Scientist: How does a small protein grip strands whose exposed side chains are largely greasy, with charged residues around the rim? That is the problem at this site on a germin-like protein from rosids.

The target sequence: MEGFHFLQALFILALASSLAYAFDPSPLQDFCVAINDPNDANGGLNPPHTHPRATEILVVLEGTLYVGFVTSNPDNRLIAKVLNKGDVFVFPVGLVHFQFNPGKSKAVAIAALSSQDPGVITIANAVFGSDPSINPDVLSKAFKLDKSMVKSLQSKF

The starting minibinder: MTAEERIRMVASAMVQMLWPDVPARGKEVVRVYLDERDGEEVVVFEFADGSRLYVDRDGRQEYEPAA

Colleague: It has to cover the nonpolar surface while accommodating those charges, and it starts with a helix and several strands against the site. Every structure and binding effect we discuss is computed, not measured. Each mutant is compared with the template, the best binder so far.

Scientist: What about isoleucine 7 to methionine with arginine 57 to alanine?

Colleague: Binding is predicted to weaken sharply, with no reliable pose. In the template, helical Ile7 rests on target Leu61, Lys85 and Gly86, while loop residue Arg57 hydrogen-bonds to the target's Ile35 backbone. Either replacement could be responsible.

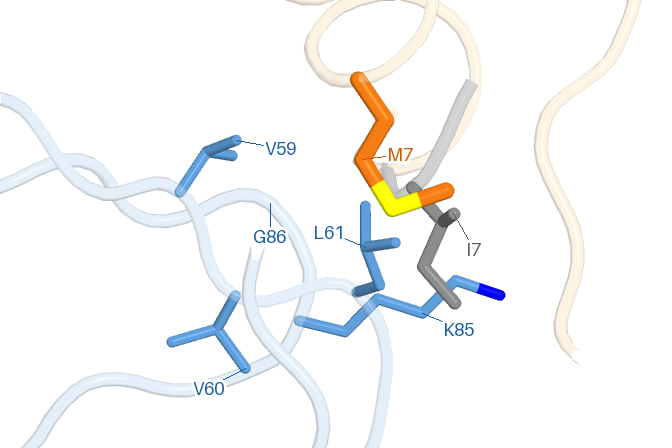
Isoleucine 7 to methionine near target Leu61, Lys85 and Gly86, with the old side chain gray, the new orange and the target blue. Throughout, dashed lines are the polar contacts of just the one model drawn; the text counts only contacts that most of the models share.

Scientist: Leucine 18 to phenylalanine, with aspartate 56 to lysine?

Colleague: This pair is predicted to strengthen binding and becomes the template. Loop position 18 switches from target Leu28 to Phe31, a plausible aromatic partner. Strand position 56 only grazes target Val33 either way, though its charge reverses, so neither replacement gets sole credit.

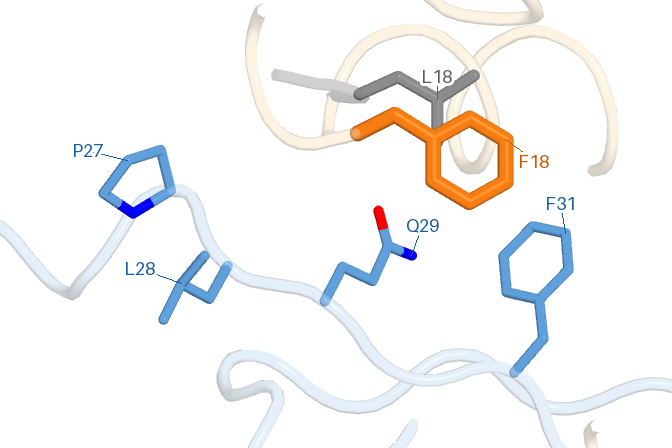
Leucine 18 to phenylalanine near target Leu28 and Phe31.

Scientist: In the helix, alanine 3 to valine and valine 15 to leucine?

Colleague: Predicted binding weakens. Position 3 still meets target Lys85, and Leu15 lies more fully against target Phe31 than valine does. These contacts don't explain the loss.

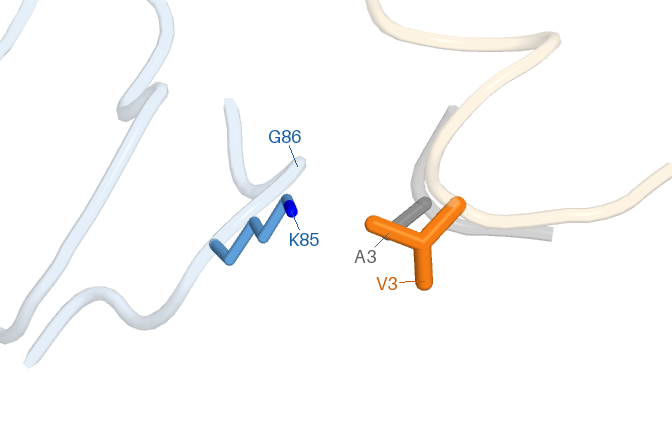
Alanine 3 to valine beside target Lys85 and Gly86.

Scientist: Glutamate 41 to tyrosine?

Colleague: Binding is predicted to stay about the same, so the template stands. This strand position keeps target Ile35 and trades a salt bridge with target Lys106 for packing against it, apparently an even exchange.

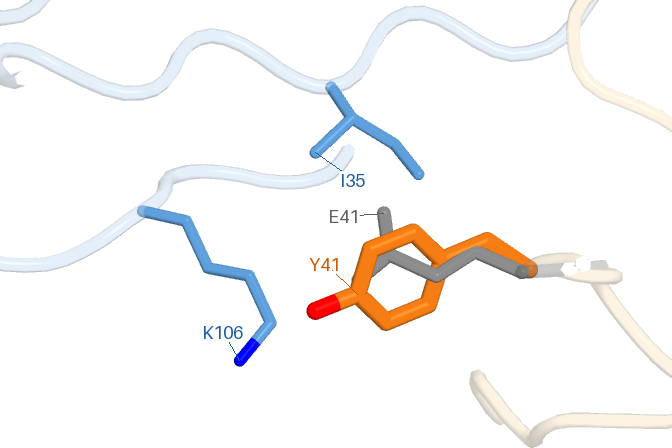
Glutamate 41 to tyrosine beside target Ile35 and Lys106.

Scientist: Arginine 6 to glutamine, phenylalanine 18 to methionine and lysine 56 to glutamine?

Colleague: Together they are predicted to weaken binding. Helical Arg6 hydrogen-bonds to the target's Gly86 backbone, which the shorter glutamine only brushes. The other positions keep their partners, so I suspect that lost bond.

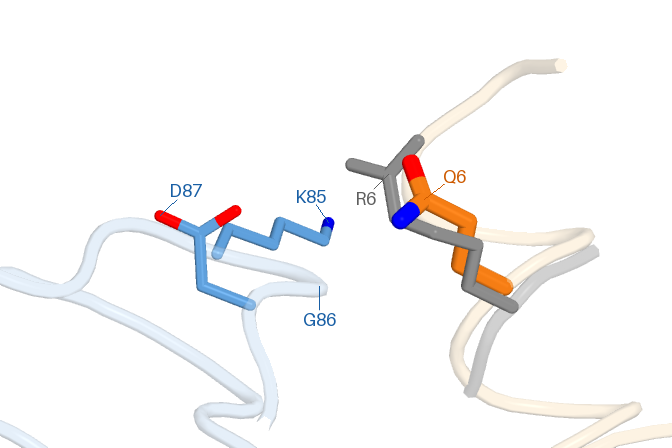
Arginine 6 to glutamine near target Gly86 and Asp87.

Scientist: Methionine 14 to leucine, methionine 17 to asparagine and valine 43 to phenylalanine?

Colleague: The prediction is weaker binding. Helical Met14 reaches target Phe31, Ile57, Ile110, Ala111 and Ala112; leucine keeps only Ala112. Position 17 stays marginal. On its strand, Phe43 adds target Ile35 and Val108, but binder Arg57 loses its backbone bond and a salt bridge to target Asp40. The added packing may not repay those losses.

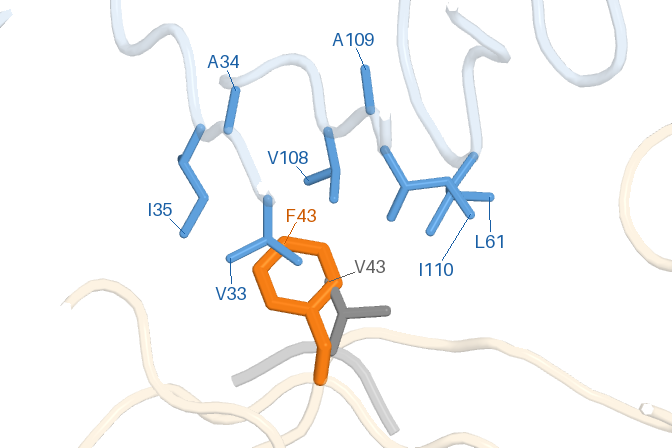
Valine 43 to phenylalanine among target Val33, Ile35, Leu61, Val108 and Ile110.

Scientist: Methionine 14 to phenylalanine with methionine 17 to leucine?

Colleague: This mutant is expected to weaken binding. Phe14 keeps methionine's partners and Leu17 only skims the target's loop, so the contacts give no clear reason. A rigid ring might fit less comfortably than a flexible chain.

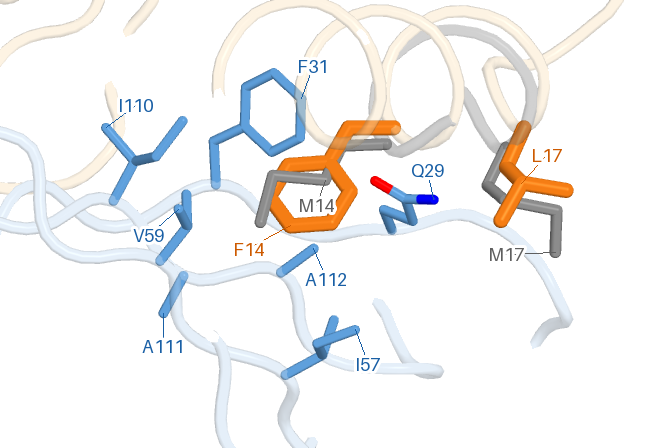
Methionine 14 to phenylalanine and methionine 17 to leucine near target Gln29, Phe31 and Ile110.

Scientist: Valine 55 to isoleucine?

Colleague: That is predicted to strengthen binding, giving a new template. This strand position keeps target Phe31 and Val33 and now reaches Ile110, although binder Phe45 loses that contact. The extra carbon probably fills nonpolar space while preserving the branching that suits strands.

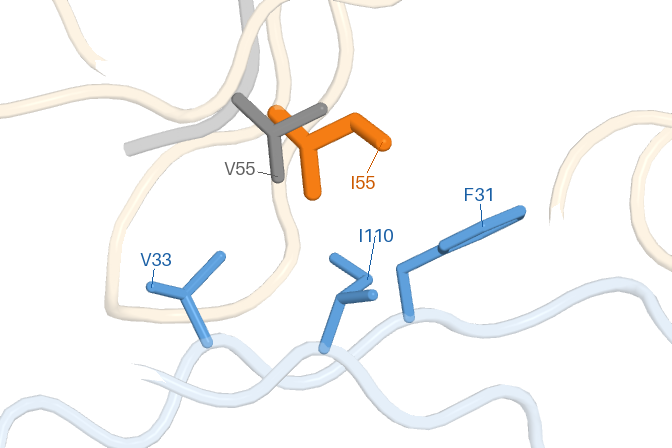
Valine 55 to isoleucine beside target Phe31, Val33 and Ile110.

Scientist: Tryptophan 19 to proline and leucine 34 to proline?

Colleague: Predicted binding is essentially unchanged, and the template stays. Loop position 19 moves from target Ser26 to Pro27 and Leu28, strand position 34 keeps target Val108, and binder Phe45 regains target Ile110. The large tryptophan seems dispensable.

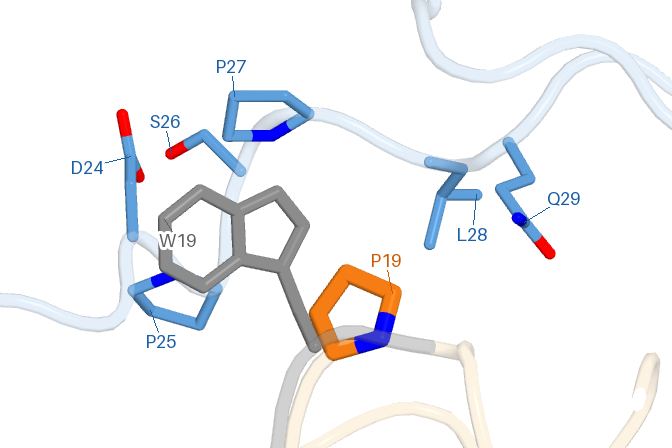
Tryptophan 19 to proline near target Ser26, Pro27 and Leu28.

Scientist: Methionine 17 to glutamate?

Colleague: Weaker binding is predicted. Methionine only brushes target Pro27 and Gln29, and glutamate makes no lasting contact. So small a loss explains little, though a negative charge may be unwelcome here.

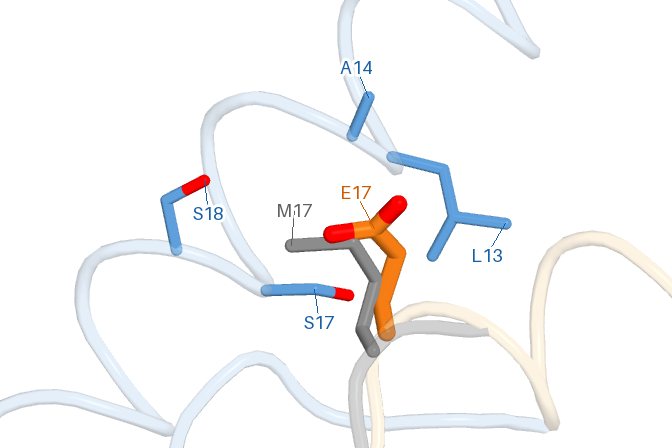
Methionine 17 to glutamate, with the old binder overlaid on the new pose, and target Leu13, Ala14, Ser17 and Ser18.

Scientist: Arginine 6 to asparagine?

Colleague: It is predicted to weaken binding. Asparagine keeps the bond to the target's Gly86 backbone but cannot make this template's salt bridge to target Asp87. That suggests arginine's charge and reach matter.

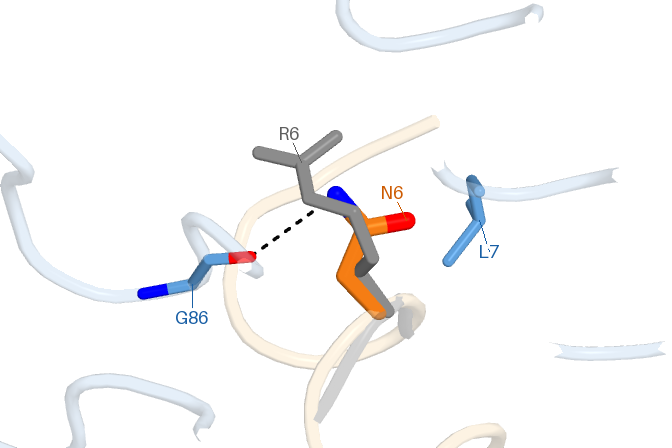
Arginine 6 to asparagine, with the old binder overlaid on the new pose, and target Leu7 and Gly86.

Scientist: Phenylalanine 18 to leucine, tryptophan 19 to proline and leucine 34 to proline?

Colleague: The combination is predicted to strengthen binding and becomes the template. Leu18 holds target Phe31, Pro19 skims the target's loop, Pro34 adds target Glu62 to Val108, and binder Phe45 regains target Ile110. Since the prolines alone make little difference, leucine appears preferable in their company, perhaps fitting the stiffened loop better.

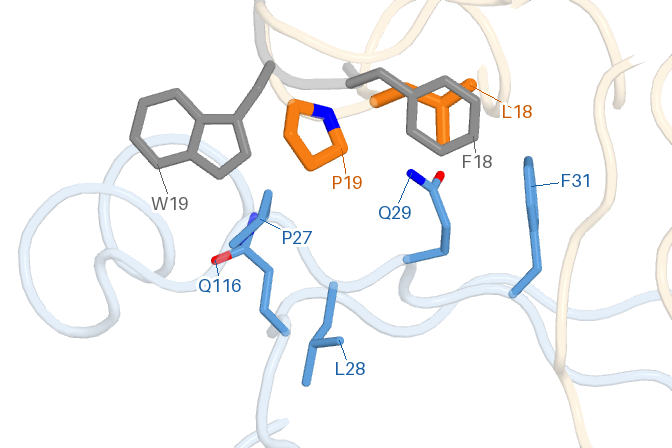
Tryptophan 19 to proline and phenylalanine 18 to leucine, with the old binder overlaid on the new pose, near target Pro27, Leu28 and Phe31.

Scientist: Arginine 6 to tryptophan and arginine 57 to serine?

Colleague: Binding weakens in the prediction. The backbone bonds to target Gly86 and Ile35 disappear, as do the salt bridges to target Asp87 and Asp40. Binder Glu41 gains packing on target Lys106, evidently too little to compensate.

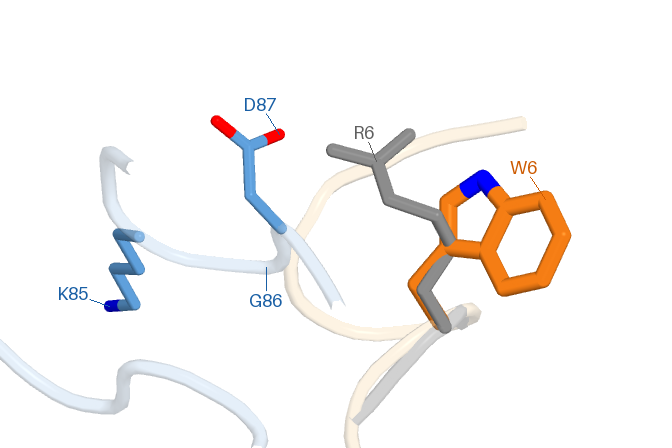
Arginine 6 to tryptophan near target Gly86 and Asp87.

Scientist: Glutamate 4 to lysine, proline 20 to arginine and glutamine 61 to methionine?

Colleague: These are predicted to weaken binding greatly. Helical Glu4 pairs with target Lys85, whereas lysine makes no stable contact and may be repelled. In the loop, Arg20 gains only a brush with target Pro25, while strand position 61 loses light contact with target Asp30 and Phe31. The charge reversal is plausible as a cause, but isn't isolated.

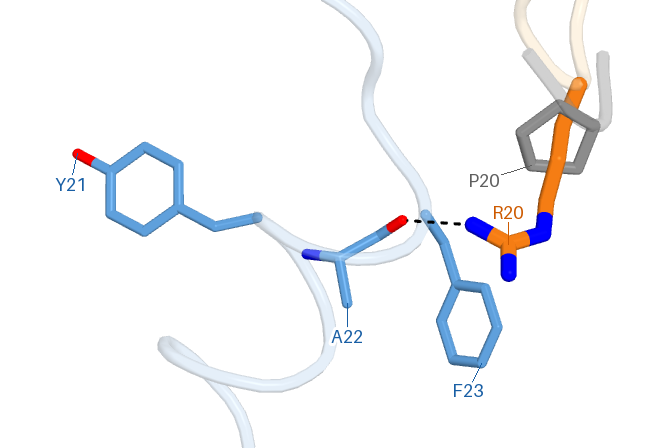
Proline 20 to arginine with target Tyr21, Ala22 and Phe23.

Scientist: Glutamate 4 to tyrosine, isoleucine 7 to methionine and leucine 18 to proline?

Colleague: Predicted binding is far weaker, and no dependable pose emerges. The template's contacts at stake include target Lys85, Leu61 and Phe31. Both mutants carrying Met7 lack a convincing pose, which casts suspicion on it, though each has other replacements.

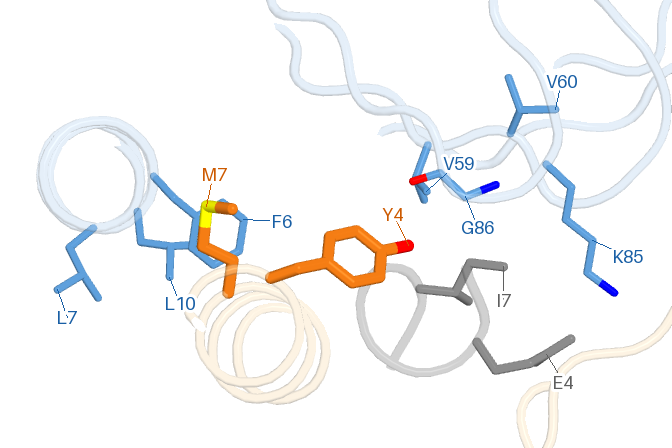
Isoleucine 7 to methionine and glutamate 4 to tyrosine, overlaid on the template's pose, near target Val59, Lys85 and Gly86.

Scientist: Isoleucine 7 to valine with arginine 57 to serine?

Colleague: The pair is expected to weaken binding. The shorter Val7 keeps target Leu61 but no longer reaches Lys85 or Gly86. Ser57 gives up the bond to target Ile35 and the bridge to Asp40. Both losses could contribute.

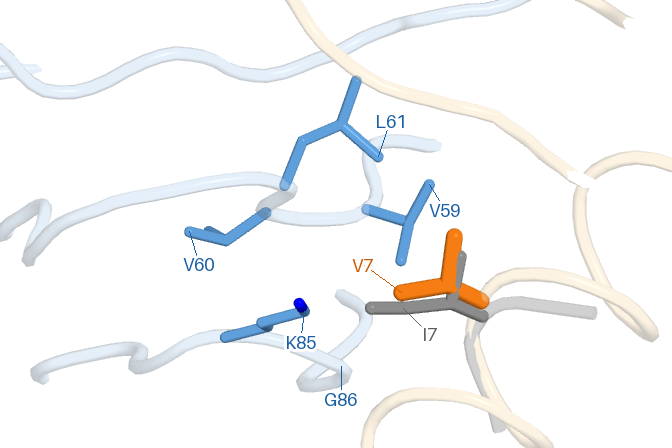
Isoleucine 7 to valine near target Leu61, Lys85 and Gly86.

Scientist: Methionine 14 to serine, phenylalanine 45 to leucine and glutamine 61 to phenylalanine?

Colleague: Much weaker binding is predicted. Ser14 hydrogen-bonds to the target's Ala111 backbone but leaves Ile57 and Ile110. On the binder's strands, Leu45 also loses target Ile110, and Phe61 only grazes target Phe31. The pose shifts, adding some helix packing but breaking binder Arg6's salt bridge. A new hydrogen bond seems a poor substitute for nonpolar coverage.

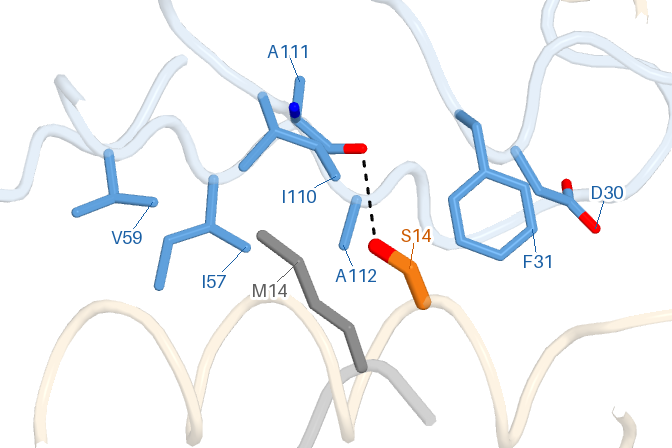
Methionine 14 to serine among target Phe31, Ile57, Ile110 and Ala111.

Scientist: Methionine 17 to histidine, isoleucine 55 to methionine and glutamine 61 to tyrosine?

Colleague: This mutant is predicted to weaken binding. His17 makes only glancing contacts and Tyr61 gains target Pro25 and Leu28, but Met55 loses target Val33 and Ile110. The pose moves, and binder Phe45 leaves target Phe31. Peripheral gains probably cannot offset poorer central packing.

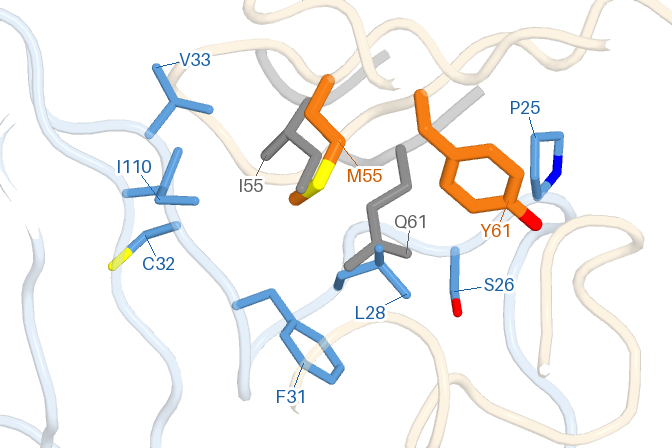
Isoleucine 55 to methionine and glutamine 61 to tyrosine near target Pro25, Leu28, Phe31, Val33 and Ile110.

Scientist: Alanine 3 to aspartate, phenylalanine 45 to serine and glycine 59 to threonine?

Colleague: They are predicted to weaken binding severely. Asp3 still meets target Lys85 and strand residue Thr59 gains target Asp30, but Ser45 abandons target Phe31 and Ile110. As the pose shifts, binder Arg6 loses its salt bridge and Ile55 loses target Ile110. Removing the ring likely hollows the interface, though the replacements can't be separated.

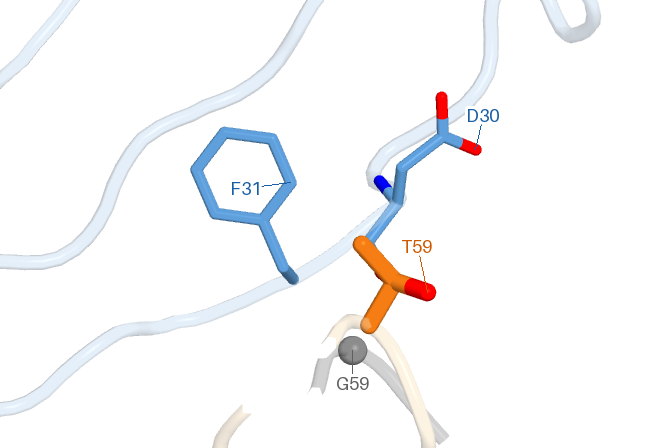
Glycine 59 to threonine beside target Asp30 and Phe31.

Scientist: Which design is best overall?

Colleague: The template carrying Pro19, Pro34, Ile55 and Lys56, with Leu18 restored. It is predicted to bind far more strongly than the start, with a confidently modelled interface.

Its sequence: MTAEERIRMVASAMVQMLPPDVPARGKEVVRVYPDERDGEEVVVFEFADGSRLYIKRDGRQEYEPAA

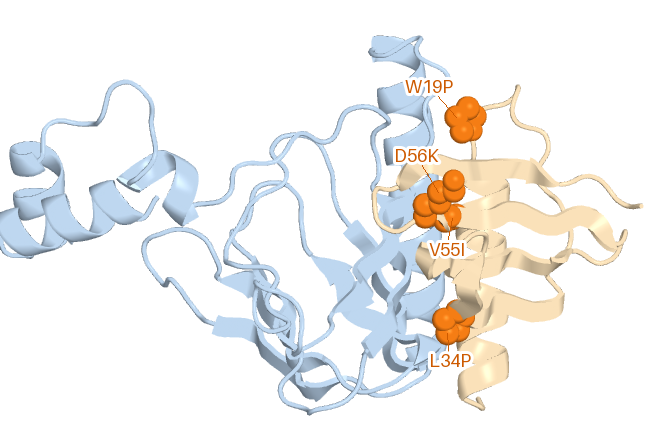
The final complex, with the target pale blue, the binder pale orange and side chains that differ from the start as orange spheres.

Scientist: So what does this target want from a binder?

Colleague: The predictions favor close nonpolar coverage of target Phe31, Val33 and Ile110. The binder supplies it with flexible Met14, aromatic Phe45, branched Val43 and Ile55, and Leu18 alongside the prolines, while Ile7 covers target Leu61. At the rim they favor long, positive Arg6 and Arg57, each pairing with a target aspartate and bonding to backbone, and probably negative Glu4 opposite target Lys85. Binder position 41 tolerates glutamate or tyrosine.

They disfavor asparagine at binder position 6 and glutamate at 17. Less certainly, since these come in combinations, they argue against methionine at 7 or 55, smaller side chains at 14, 45 or 57, and trading central packing for contacts at the edge.